A tryptophan on one of the target's helices, with an arginine a turn away, marked one end of the binding site. The target was the N-terminal SD domain of the homeobox protein SIX1, and the binder was a helical miniprotein of 67 residues. Every structure here was modeled, so each effect on binding is a prediction and none is a measurement.

Target sequence: MFPLPMFTPEQVARVCENLEETGDIERLGRFLWSLPAAVPGSSGEALNRHESVMRARALVAFHTGNFEALYQILQSHRFTRESHAKLQDLWLDAHYREAERLRGRPLGPVEKYRIRKKFPLPRTIWDGEQKTHCFKVSFPRVYITSIF

Starting binder: SDKELLKIYESYIDLVIVNIKEPKEKIEALLEILENFKAETKNKKIIKKLSKIVKKEIRETIKKAAS

Co-folded model of the target and the binder:
Amino acid sequence: MFPLPMFTPEQVARVCENLEETGDIERLGRFLWSLPAAVPGSSGEALNRHESVMRARALVAFHTGNFEALYQILQSHRFTRESHAKLQDLWLDAHYREAERLRGRPLGPVEKYRIRKKFPLPRTIWDGEQKTHCFKVSFPRVYITSIF
Amino acid sequence: SDKELLKIYESYIDLVIVNIKEPKEKIEALLEILENFKAETKNKKIIKKLSKIVKKEIRETIKKAAS
């Protein structure tokens, strides 16, 4: 029996980045599942310091419908700016899907607005900028002038 | 279980192909993974499955190195 190489947390993080980039989230989930056995010398603390590992865990949690795990990850780990847009989408989409499941029908704009107010983004996935008047011209717009 | 062992060894393959850039070193690591797998199980069906994956990755490595 030949000894298997010891892999570093940085090498694990690179695999997570690669699988996320290719979009193979099912493979990413299997990879994460195997880590206690495949990388036994790596501490959970060392892996949890890597943003791409924690982002991968969030992606898998969303993909498998485990929204409680998703919320725990997003509330407990501070992410850098490059992860914010994707993780903000996961946070909102998870809350929308849970609300749609409870109603048995799709959400309208009013219900989505109420969800965004009830579950504000945690400070871990946005930079804390106090700009409420900044407009991003590149985003699709929904003009709701008479209701809002 | 043999299915779980296969998943663990697929993850070793992912770690090798992403993190080892030199084609010769990558191929040697892939073959070592396959040899270790054969030593841990007698299940010929899953050995064939992992062998197929390893052979595919070696072919892709050779193609990239030849370009």

The binder's first helix made most of the contacts. Its E4 and K7 lay against that tryptophan, the target's W33, with K7 also reaching R30. Further along, the binder's I8, S11 and Y12 covered the target's F31, S34, A37 and A38 between them, and its D14 formed a salt bridge with R27. The binder's L15, V18 and N19 met the target stretch from F7 to N18, while its second helix touched the target's N-terminal loop. This design was the first lead.

The first candidate, V16→L/E35→W, sharply lowered predicted affinity. The binder's V16 had only grazed the target's F7, and leucine made fuller contact there, while position 35 stayed clear of the target as either glutamate or tryptophan. These contacts did not explain the loss.

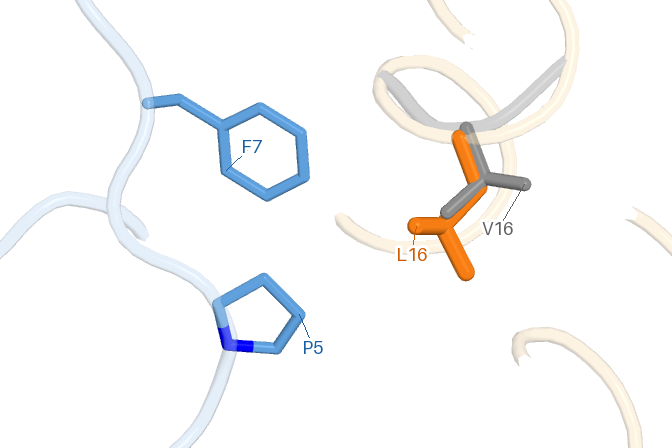
V16→L beside the target's P5 and F7, with the old side chain gray, the new one orange and target residues blue. Throughout, dashed lines are the polar contacts of just the one model drawn; the text goes by what most predictions agree on, which may be fewer bonds.

For N19→D/A39→Q, the model gave severely impaired binding. The binder's N19 had hydrogen-bonded to the target's R14 and to the backbone of Q11, whereas A39 had no lasting contact. The candidate could not be placed reliably. Aspartate lacks asparagine's amide hydrogen donor, which may have mattered, though the two mutations were not separated.

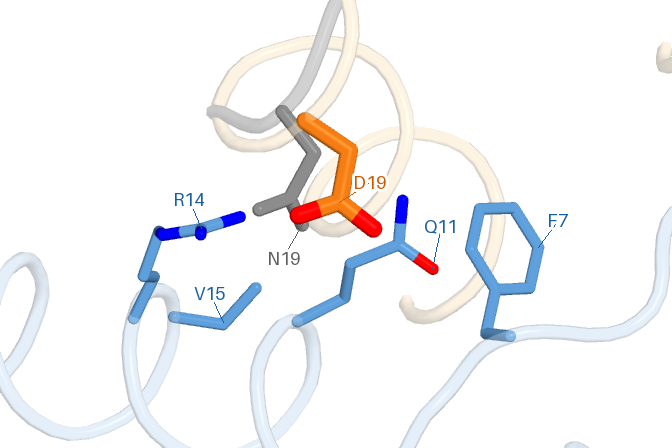
N19→D, laid onto the earlier design's pose, with the target's F7, Q11, R14 and V15.

The predicted effect of I8→F was strongly detrimental. Isoleucine had rested on the target's A37 and A38, and phenylalanine left them for W33 and S34. The ring was probably too bulky for the close approach that the two alanines allowed.

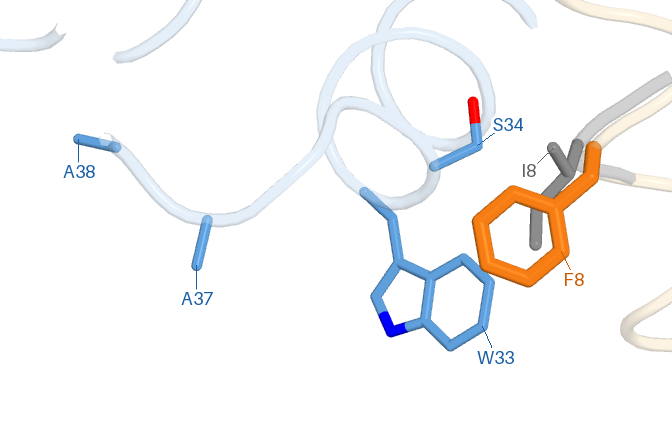
I8→F with the target's W33, S34, A37 and A38.

Y9→R/L15→K cut the expected affinity drastically. The binder's Y9 had touched the target's L4, and L15 had sat among F7, V12, V15 and F31. No trustworthy pose emerged. Burying a lysine charge in that nonpolar pocket would be costly, although the arginine could have contributed too.

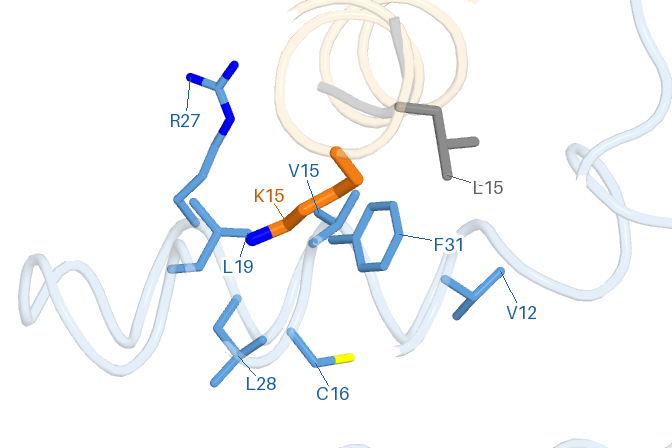
L15→K, overlaid on the earlier pose, with the target's V12, V15, C16, L19, R27, L28 and F31.

Modeling S11→W returned much weaker binding. The small serine had fitted against the target's F31 while hydrogen-bonding to S34. With tryptophan the binder's placement became uncertain, most likely because there was no room for an indole between the helices.

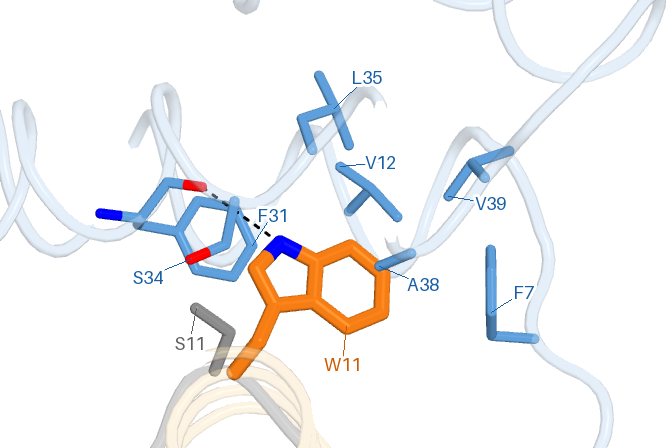
S11→W with the target's F7, V12, F31, S34, L35, A38 and V39.

The computed effect of Y12→E/E40→D was also very unfavorable. The binder's Y12 had covered the target's L4 and A38, while E40 made no consistent contact. The resulting pose was too doubtful to read, but a carboxylate on that nonpolar patch seemed the likelier culprit.

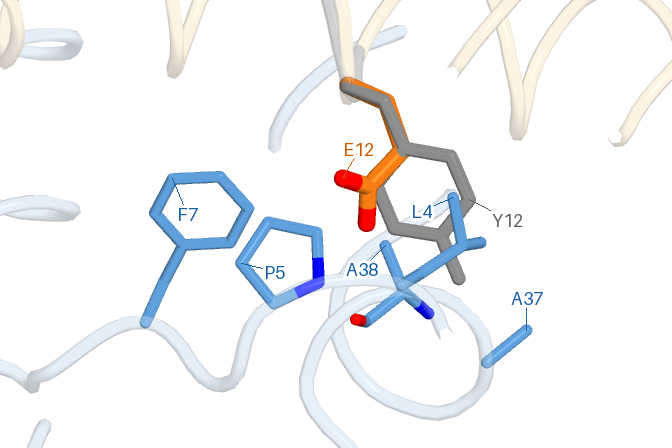
Y12→E, superimposed on the earlier pose, with the target's L4, P5, F7, A37 and A38.

L15→Y/V18→S brought a steep fall in predicted affinity, and the model found no dependable arrangement. The pair put a larger, partly polar ring into the leucine's pocket and removed the valine that had leaned on the target's R14, V15 and N18. Either could have undone this end of the interface.

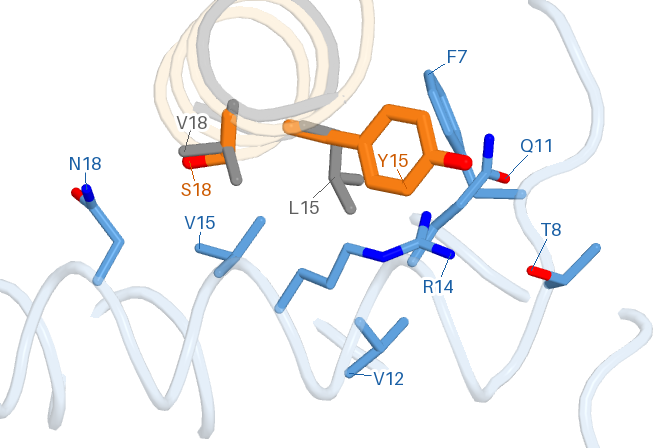
L15→Y/V18→S, laid onto the earlier pose, with the target's F7, T8, Q11, V12, R14, V15 and N18.

With K7→Y, the model showed improved binding. Tyrosine kept the lysine's partners, the target's R30 and W33, but no longer held a positive charge beside the arginine, which plausibly helped. Elsewhere, the target's F2 traded its contact with the binder's E32 for Y9 and Y12. This candidate became the current lead.

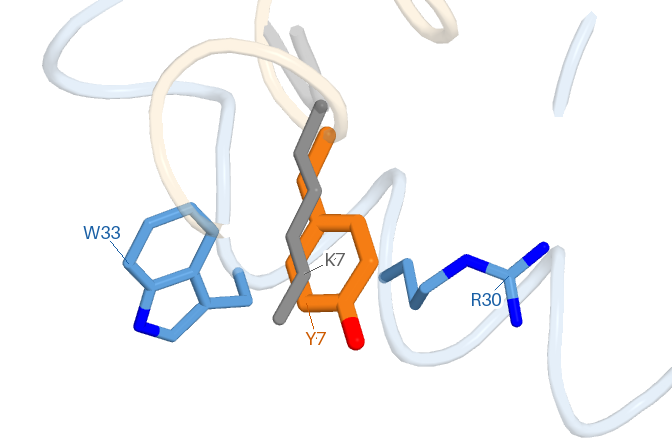
K7→Y with the target's R30 and W33.

The predicted effect of Y9→R/D14→Q was detrimental. Glutamine still touched the target's R27 but could not replace the aspartate's salt bridge, and the contact with F31 went too. Arginine at 9 let go of the target's F2, as did the binder's Y12, and I33 came away from L4. With losses in both regions, neither mutation could be singled out.

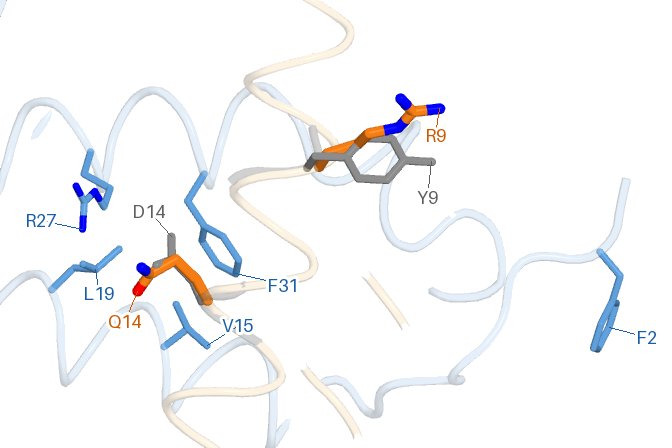
Y9→R/D14→Q with the target's F2, V15, L19, R27 and F31.

L15→Y/A29→V greatly reduced the modeled affinity. Tyrosine kept the target's F7 and F31 and reached L4, but gave up V12 and V15, and the binder's N19 lost its hydrogen bonds to Q11 and R14. Positions 29 and 33 also lost touch with the target's L4. The ring may have levered the helix out of place, though it was never tested alone.

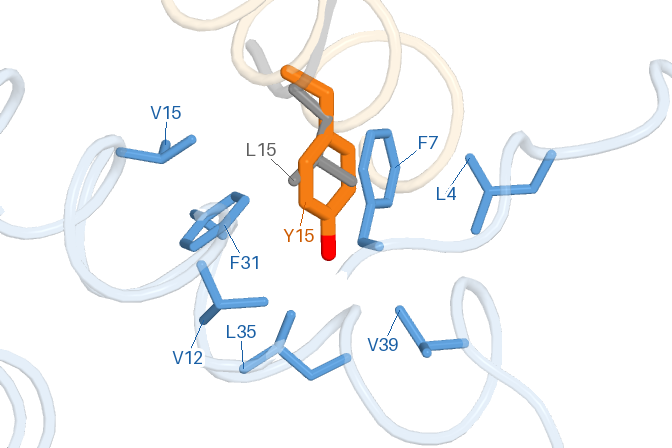
L15→Y with the target's L4, F7, V12, V15, F31, L35 and V39.

For L15→I, the prediction was impaired binding. Isoleucine held the target's F7, V15 and F31 but missed V12. The binder's Y12 picked up F7, while I33 lost L4. Since the two isomers are equally large and about equally hydrophobic, the pocket apparently selected for shape, with leucine's more distant branch reaching further in.

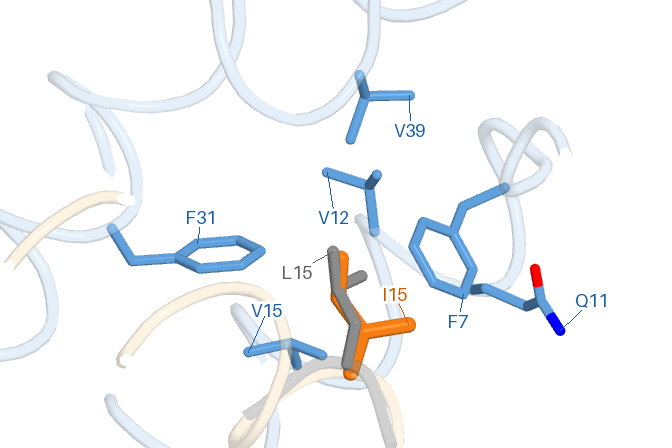
L15→I with the target's F7, Q11, V12, V15, F31 and V39.

The computed effect of V18→L was unfavorable. Leucine stayed on the target's V15 and N18 but left R14, which now lay close to the like charge of the binder's K21. The binder's Y9 also lost F2. The shorter valine seemed to suit this spot better.

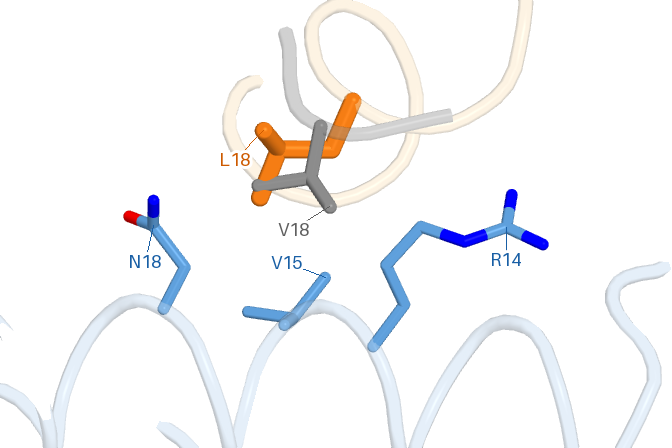
V18→L with the target's R14, V15 and N18.

E4→D/I53→E raised the predicted affinity. Aspartate lay against the target's W33 much as glutamate had. On the binder's third helix, I53 had made no stable contact, but E53 formed a salt bridge with the target's R27. The binder's E10 also came against R27, and I8 against W33. The new charge pair was the most obvious explanation, though it was not isolated from E4→D. The current lead now carried both mutations along with K7→Y.

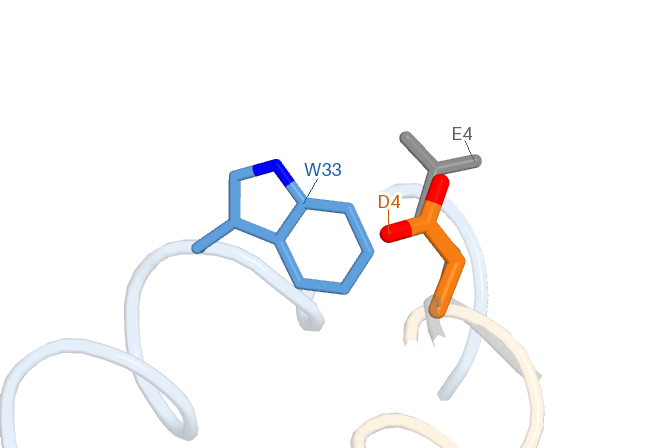
E4→D with the target's W33.

Modeled binding was essentially unaltered by I8→T, so the lead stayed as it was. Threonine lost the target's W33 but kept A37 and A38. Set beside the phenylalanine result, this suggested that a compact, beta-branched side chain on the alanines mattered more than reaching the tryptophan.

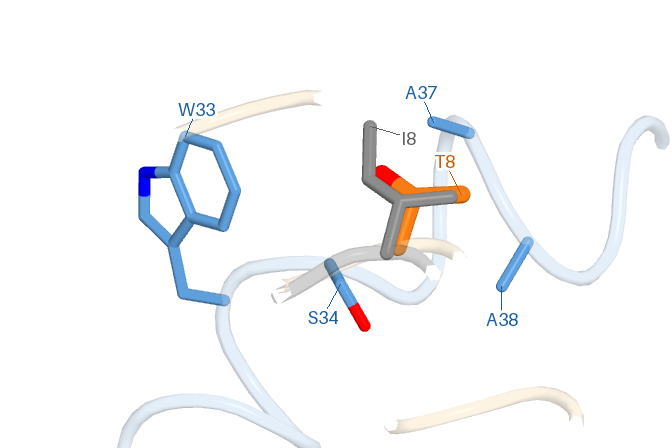
I8→T with the target's W33, S34, A37 and A38.

The effect of Y7→E/S11→T on predicted binding was severely detrimental. Glutamate kept the target's R30 but left W33, and threonine touched F31 and A38 without the hydrogen bond to S34. The binder's I8 lost W33 and E10 lost R27, while Y12 gained a hydrogen bond to the backbone of A38 and D14 regained F31. The helix seemed to have shifted, perhaps crowded by threonine's methyl group, perhaps because glutamate covered the tryptophan poorly.

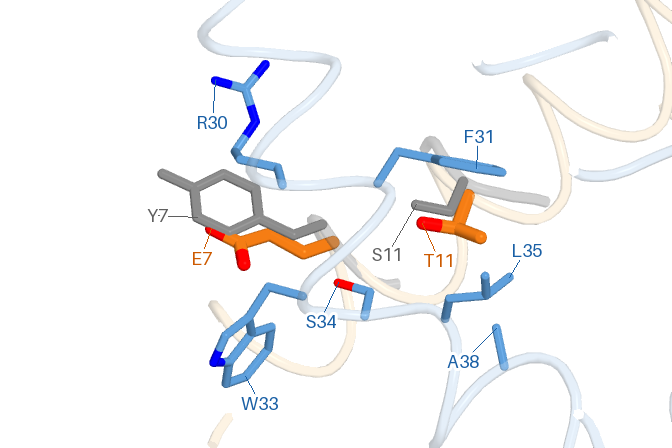
Y7→E/S11→T with the target's R30, F31, W33, S34, L35 and A38.

Y12→L/K49→E left the expected affinity about where it was. Leucine kept the target's A38 and gave up F2, and position 49 stayed off the target with either charge. A nonpolar side chain on A38 appeared to be enough, without an aromatic ring.

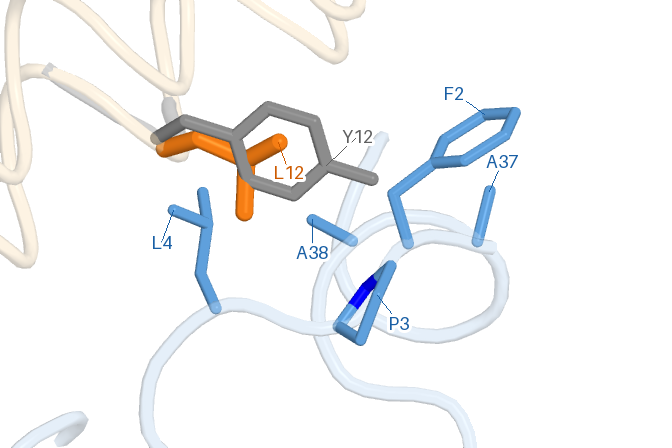
Y12→L with the target's F2, P3, L4, A37 and A38.

For Y7→N, the model showed little change in binding. Asparagine touched the target's R30 and W33 just as tyrosine had, although the binder's I8 slipped off W33. The earlier gain over lysine therefore probably owed less to the ring than to having an uncharged residue against both partners.

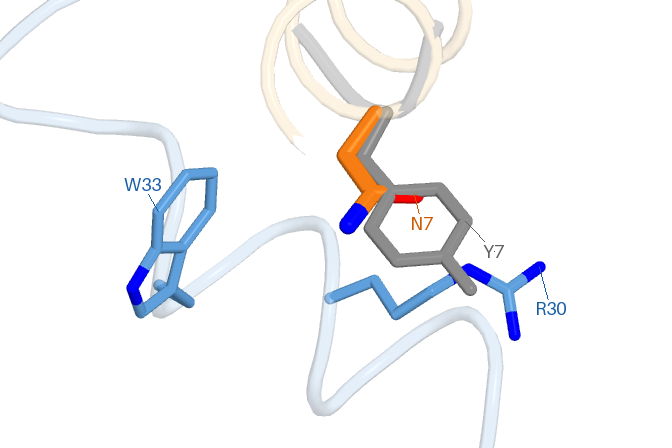
Y7→N with the target's R30 and W33.

The computed effect of N36→D was neutral. In the current lead the binder's N36 only brushed the target's F2, whereas aspartate hydrogen-bonded to the backbone of M1 and F2 and lay against M1. The binder's I8 again lost W33. Bonds to a chain end that is probably mobile may simply have been worth little.

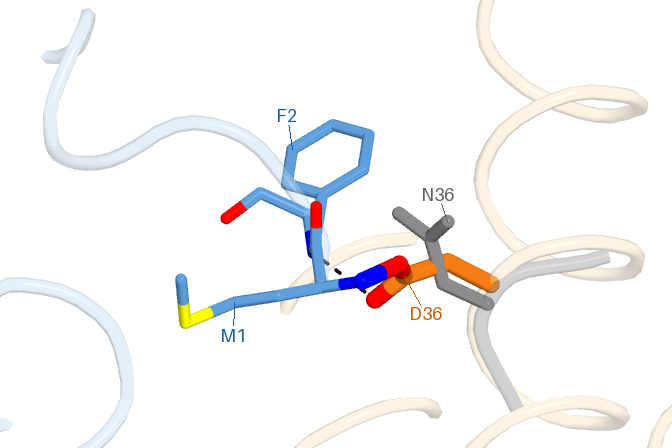
N36→D with the target's M1 and F2.

I8→T/S11→A kept predicted affinity roughly unchanged. Threonine again held the target's A37 and A38 without W33. Alanine stayed on F31 but could not hydrogen-bond to S34, which instead bonded to the backbone of the binder's Y7. The binder's D14 also gained F31, and E32 gained P3. Small size at position 11 thus seemed more important than the hydroxyl.

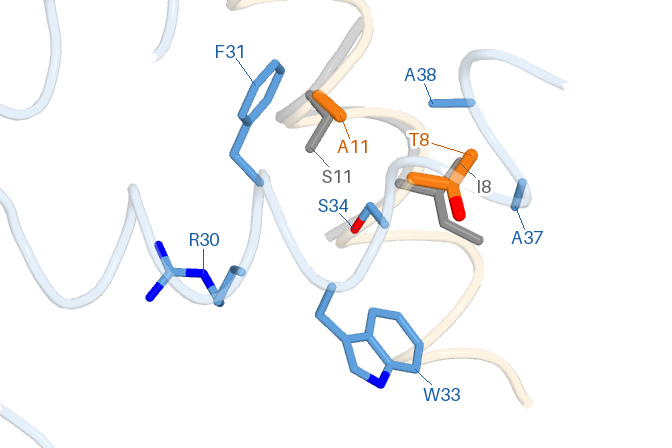
I8→T/S11→A with the target's R30, F31, W33, S34, A37 and A38.

The best design overall was the lead carrying E4→D/K7→Y/I53→E. It had a confidently modeled interface and was predicted to bind far better than the starting design.

Final binder: SDKDLLYIYESYIDLVIVNIKEPKEKIEALLEILENFKAETKNKKIIKKLSKEVKKEIRETIKKAAS

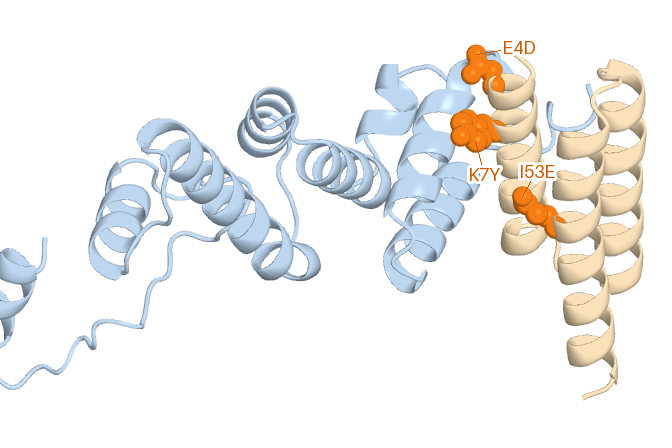
The whole final complex, with the target pale blue, the binder pale orange and the side chains that differ from the start as orange spheres.

The predictions favored a binder whose first helix fitted closely into the target's nonpolar surface. That meant leucine at 15 among the target's F7, V12, V15 and F31, valine at 18, and a very small residue, serine or alanine, at 11 against F31. Position 8 did best with isoleucine or threonine on the target's A37 and A38, and position 12 with tyrosine or leucine on A38. Around this core, the models favored an uncharged tyrosine or asparagine at 7 against the target's R30 and W33, and retained N19 for its hydrogen bonds to Q11 and R14. The best design also met the target's arginines with acids, pairing D14 and E53 with R27, and E10 with R30.

The predictions argued against large rings at 8 or 11, and against even modest changes of shape at 15 or 18. Charges at 12 or 15, tyrosine at 15, and replacement of D14 or N19 also looked risky, though each was seen only alongside another mutation. Extra hydrogen bonds to the target's N-terminus brought no predicted gain.